An aspartate on a helix of Cas2, a bacterial CRISPR-associated endoribonuclease, lay where two loops of the starting nanobody met the target. All structures and binding changes described here came from computation, and none was measured in the lab.

Target sequence: MRRSWHCKAQQLVDLLVAYDIADTQGSGAKRLRAVHDLCCGYGTRVQFSVFECRLTPARYATLTSELEAIIDTTRDCVHIYHFGRPLPECKTVLGTPSRRDVGDTWIL

Starting nanobody: QVQLQESGGGLVQAGGSLRLSCTYSGQTSGVHSLGWFRQAPGKERETVATIGRWKNDTQYADAVKGRFTISRDNAKDTVYLEMNSLKPEDTAVYYCASETWYYDDRTEYNWGQGTQVTVSS

Numbering runs sequentially along each chain rather than following an antibody scheme. The aspartate, target D37, formed a salt bridge with binder R53 and touched binder S29 and W54. From CDR2, W54 also lay against target A34, L38, E66 and I70, while CDR3 covered target G41 to G43 and reached R59. Each design was built from and compared with the template, meaning the best design up to that point.

## Design 1: S29L and R106K

Flag on S29L with R106K: a large predicted affinity loss. In CDR1, leucine touched target D37 and C40, as serine had. In CDR3, arginine had made no lasting contact, and lysine only grazed target R59. Leucine may have been too bulky beside the helix, but these contacts did not explain the loss. The template stayed unchanged.

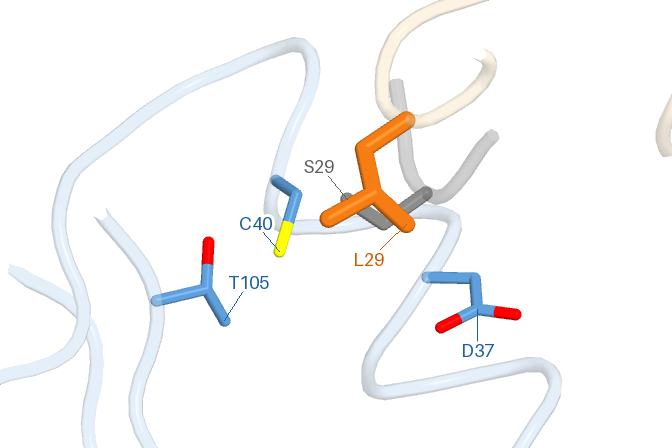
S29L beside target D37 and C40, with the old side chain in gray, the new one in orange and target residues in blue. The close-ups each come from a single predicted structure, whose polar contacts are dashed; the text goes by what most predictions agree on, which may be fewer bonds.

## Design 2: S29H and Y103F

In the presence of S29H and Y103F, modelled binding appeared greatly diminished. Histidine kept serine's contact with target C40 but lost the one with D37. In CDR3, phenylalanine rested on target G43 as tyrosine had, only without the hydroxyl. Either mutation could have been responsible, and neither was kept.

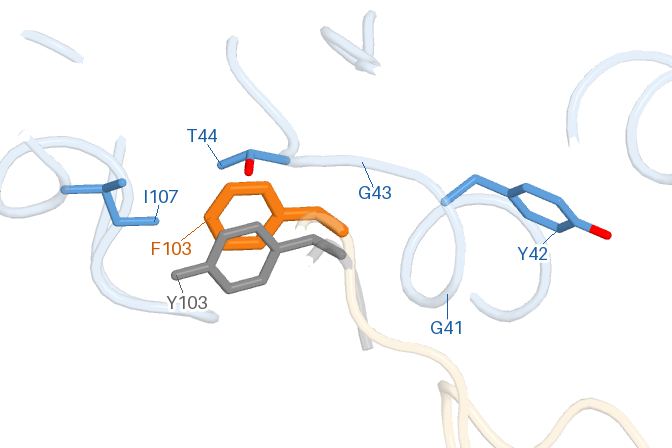
Y103F with target G41, Y42, G43 and T44.

## Design 3: D105Y

What D105Y did, basically, was boost predicted binding. The CDR3 aspartate had touched only target R59, forming a salt bridge. Tyrosine gave up that charge pair but still lay against R59, reached target L12 and T56, and hydrogen-bonded to the backbone of target R54 and T56. A long aromatic side chain with a polar tip apparently suited this spot better than a short acid. This design became the template.

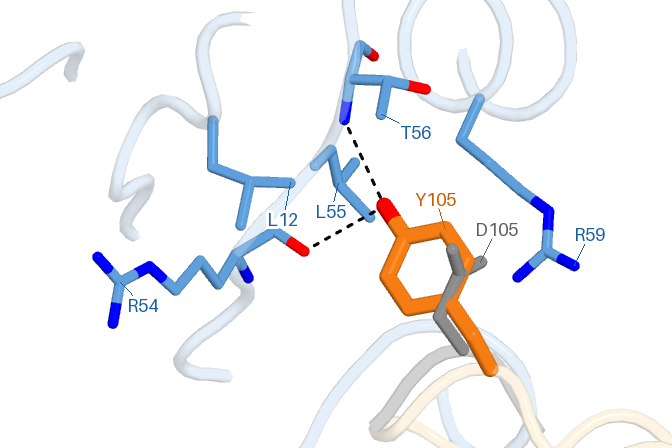
D105Y among target L12, R54, L55, T56 and R59.

## Design 4: W54M and K55M

Flag on W54M with K55M: a steep drop in predicted affinity. Tryptophan had bridged two target helices, and lysine had hydrogen-bonded to target S65 and lain along E66. The variant bound in a different pose, with binder M54 at target G41, Y42 and R59, and binder M55 against target Y42, G43 and C53. Losing the broad, rigid ring may have unseated CDR2, though the lysine changed too. The pair was discarded.

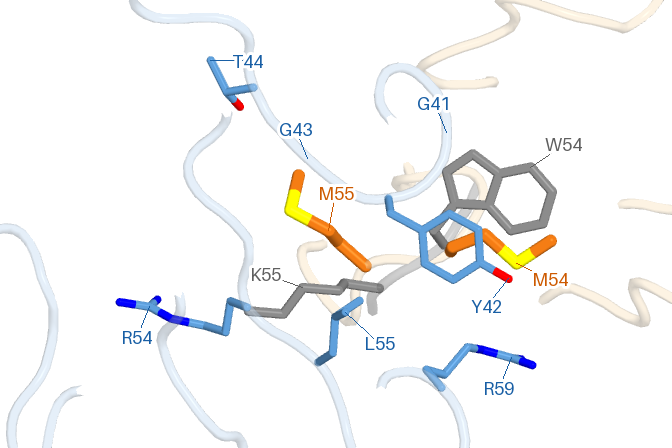
W54M and K55M near target G41 to T44 and R59, with the old binder laid onto the new pose.

## Design 5: K55A and Y105D

With K55A and Y105D present, predicted binding appeared far weaker. The variant could not be placed reliably, so its contacts were unknown. Alanine removed the side chain that had met target S65 and E66, while aspartate undid the gain from design 3. Weakening two separate patches at once was a plausible cause. The template was retained.

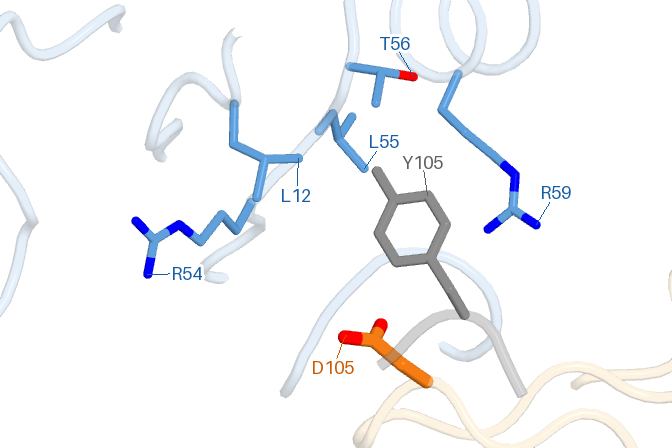
Y105D near target L12, R54, T56 and R59, with the variant laid onto the template's pose.

## Design 6: G30N and Y105V

What G30N and Y105V did together was sharply reduce expected binding. No dependable pose emerged. In the template, G30 of CDR1 made a backbone-to-backbone hydrogen bond with target D37, a close approach that a side chain might obstruct. Valine, for its part, lacked the reach and hydroxyl that tyrosine had brought to the backbone of target R54 and T56. Neither mutation went forward.

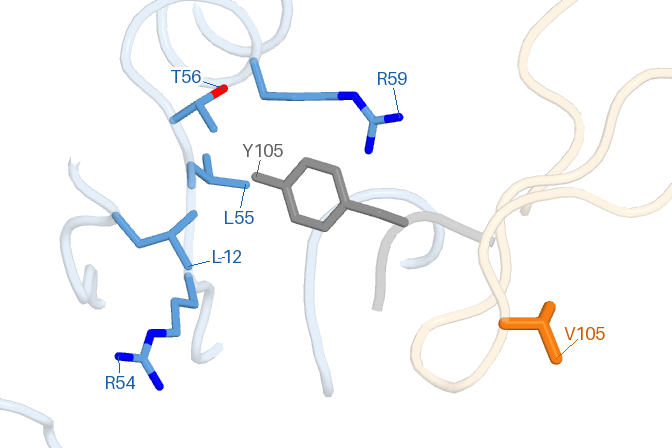
Y105V near target L12, R54, T56 and R59, with the variant laid onto the template's pose.

## Design 7: W54T and W101Y

Flag on W54T with W101Y: a major predicted affinity loss. The binder's position on the target became uncertain. Threonine was probably too small to span target A34, L38 and I70, and tyrosine offered a smaller ring to target G41, Y42 and R59. The loss could not be divided between them, and the template kept both tryptophans.

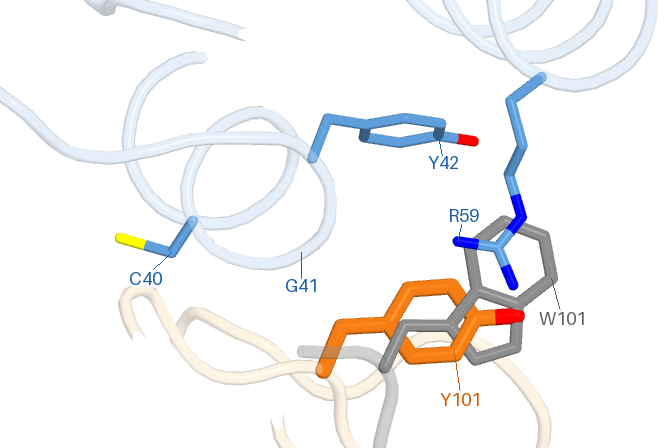
W101Y near target C40, G41, Y42 and R59, with the variant laid onto the template's pose.

## Design 8: G30H and Y103V

In the presence of G30H and Y103V, computed binding appeared much reduced. There was no trustworthy pose to inspect. Histidine added a ring where glycine had bonded to the backbone of target D37, and valine replaced the ring lying on target G43. Crowding at binder position 30 was possible but unproven. The design was set aside.

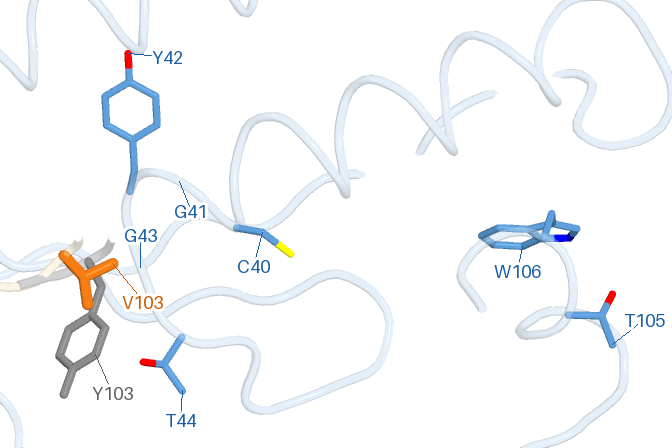
Y103V with target C40, G41, Y42, G43 and T44.

## Design 9: G30N and R53Y

What G30N and R53Y did was cut predicted binding severely. The complex did not settle into a reliable arrangement. Both original residues had held target D37, glycine through the backbone and arginine through a salt bridge that neutral tyrosine could not make. The template stayed as it was.

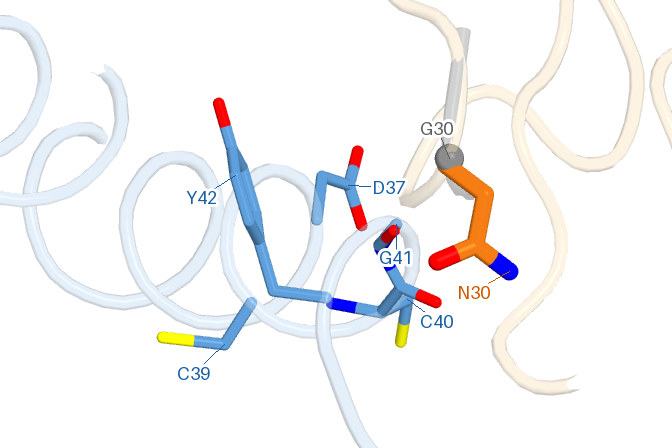
G30N near target D37, C40 and G41, with the variant laid onto the template's pose.

## Design 10: G30F and R53T

Flag on G30F with R53T: a large fall in expected affinity. Again the pose was unresolved. Phenylalanine put a bulky ring at the tight CDR1 approach, and threonine had neither arginine's length nor its charge. Together with design 9, this suggested that the grip on target D37 mattered, without showing which part mattered more. Both mutations were dropped.

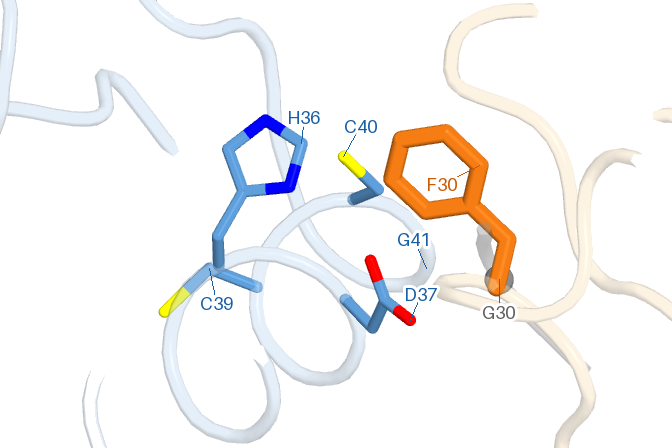
G30F near target H36, D37, C40 and G41, with the variant laid onto the template's pose.

## Design 11: K55L and Y102F

In the presence of K55L and Y102F, predicted binding appeared enhanced. Leucine lost lysine's hydrogen bond to target S65 but stayed against S65 and E66, suggesting that nonpolar packing was enough there. In CDR3, phenylalanine brushed target G41 and R59 as tyrosine had, and now C40 as well. Binder W54 lost its contact with target D37. The contacts gave no clear reason for the gain, and both mutations entered the template.

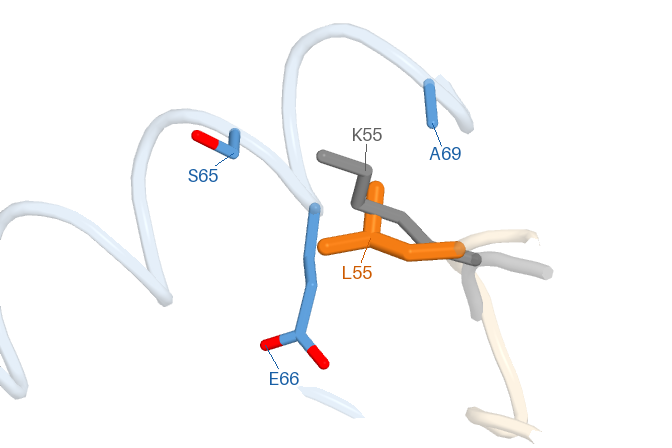
K55L beside target S65, E66 and A69.

## Design 12: W101Y

What W101Y did alone was greatly reduce modelled binding. Tyrosine touched the same target residues, G41, Y42 and R59, but the pose shifted. Binder E99 and Y109 picked up target W5, binder Y105 picked up target L12, and binder Y103 lost target T44. The larger tryptophan ring probably seated CDR3 in a way tyrosine could not, and it stayed in the template.

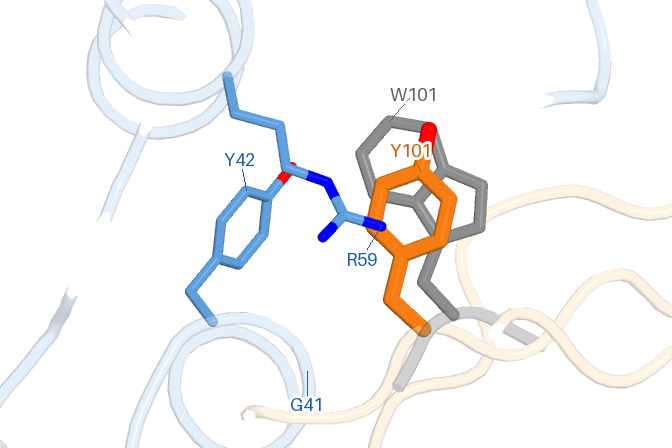
W101Y against target G41, Y42 and R59.

## Design 13: S29H

Flag on S29H: a predicted affinity loss. In this template, serine hydrogen-bonded to target D37 and touched C40. Histidine lay against target H36, D37 and C40 but made no such bond. Touching more of the helix did not help, perhaps because the ring fitted poorly so close to it. Serine was retained.

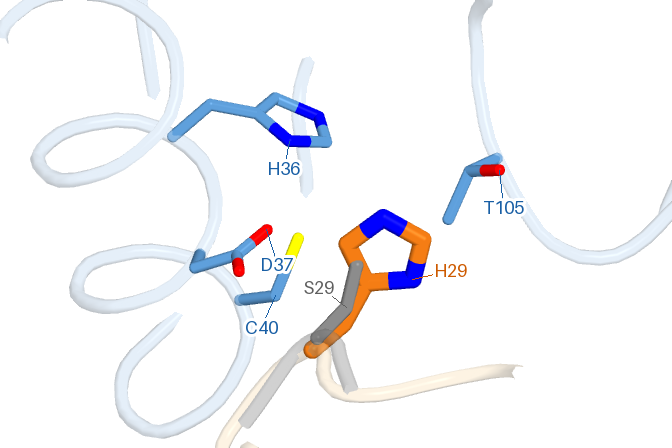
S29H beside target H36, D37 and C40.

## Design 14: S29A and Y103P

With S29A and Y103P in place, computed binding appeared stronger. Alanine kept the contact with target C40 and gave up the hydrogen bond to D37, so small size may have mattered more here than the hydroxyl. Proline lay on target Y42 and G43, where tyrosine had covered G43 and T44, and may have stiffened CDR3. Neither could be credited alone, and both joined the template.

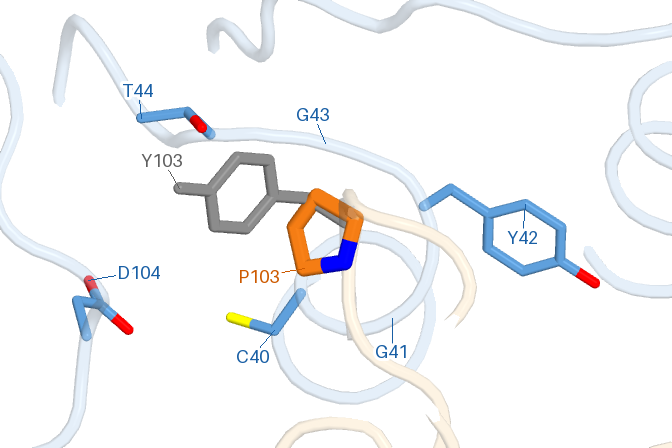
Y103P with target C40, G41, Y42, G43 and T44.

## Design 15: A29G and G30M

What A29G and G30M did was lower predicted binding drastically. Glycine lost alanine's contact with target C40, and methionine only skimmed target D37, without the former backbone bond. The pose shifted, and binder T28 lost its own hydrogen bond to D37. CDR1 seemed to have loosened from the helix, so the template was left alone.

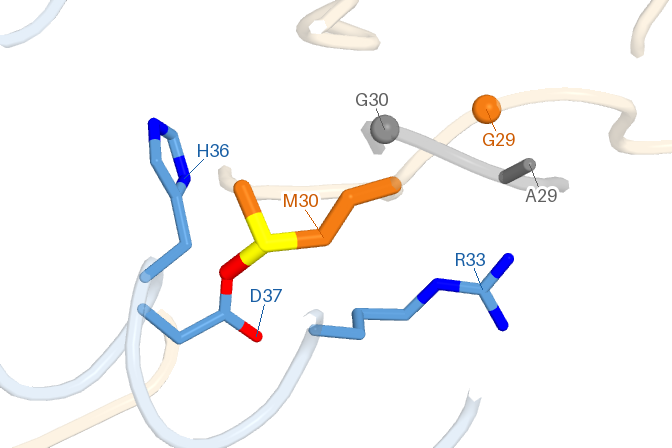
A29G and G30M near target R33, H36 and D37, with the old binder laid onto the new pose.

## Design 16: G52R and Y105D

Flag on G52R with Y105D: a decline in predicted affinity. In CDR2, arginine formed a salt bridge with target E66 where glycine had made no lasting contact. Aspartate restored the salt bridge with target R59 but lost tyrosine's bonds to the backbone of target R54 and T56. Contacts changed elsewhere too: binder W101 gained target T62, for example, while binder T28 lost its bond to target D37. The new charge pairs apparently did not repay the losses, in line with design 3, and neither mutation was kept.

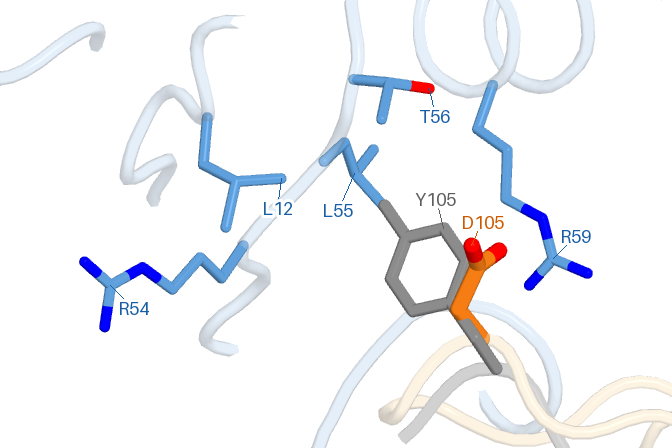
Y105D among target L12, R54, L55, T56 and R59.

## The final design and the target's preferences

Design 14 was the best overall, carrying S29A, K55L, Y102F, Y103P and D105Y. Its modelled interface was confident, and its predicted binding was far better than that of the starting nanobody.

Final sequence: QVQLQESGGGLVQAGGSLRLSCTYSGQTAGVHSLGWFRQAPGKERETVATIGRWLNDTQYADAVKGRFTISRDNAKDTVYLEMNSLKPEDTAVYYCASETWFPDYRTEYNWGQGTQVTVSS

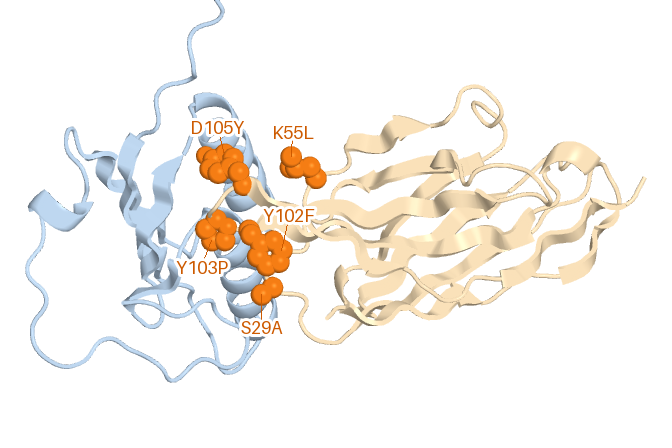
The final complex, with the target in pale blue, the binder in pale orange and the side chains that differ from the start as orange spheres.

The clearest preferences in the predictions, each isolated by a single mutation, were in CDR3. They favored tryptophan over tyrosine at binder position 101, against target G41, Y42 and R59. At 105 they favored tyrosine, bonding to the backbone of target R54 and T56, over a salt-bridging aspartate.

Around target D37, the predictions favored a small residue at binder position 29, glycine at 30 and arginine at 53, with tryptophan at 54 between the helices. Every replacement at 30, 53 or 54 fared much worse, though always alongside another mutation. Binder T28, H32 and D77 supplied polar contacts to target R33, D37 and E66 but were never varied. L55, F102 and P103 in the binder each arrived as part of a favorable pair.

Overall, the predictions favored close backbone contact and well-fitted rings. They argued against adding bulk at binder positions 29 and 30, shrinking either of these tryptophans, or trading Y105 for a salt bridge.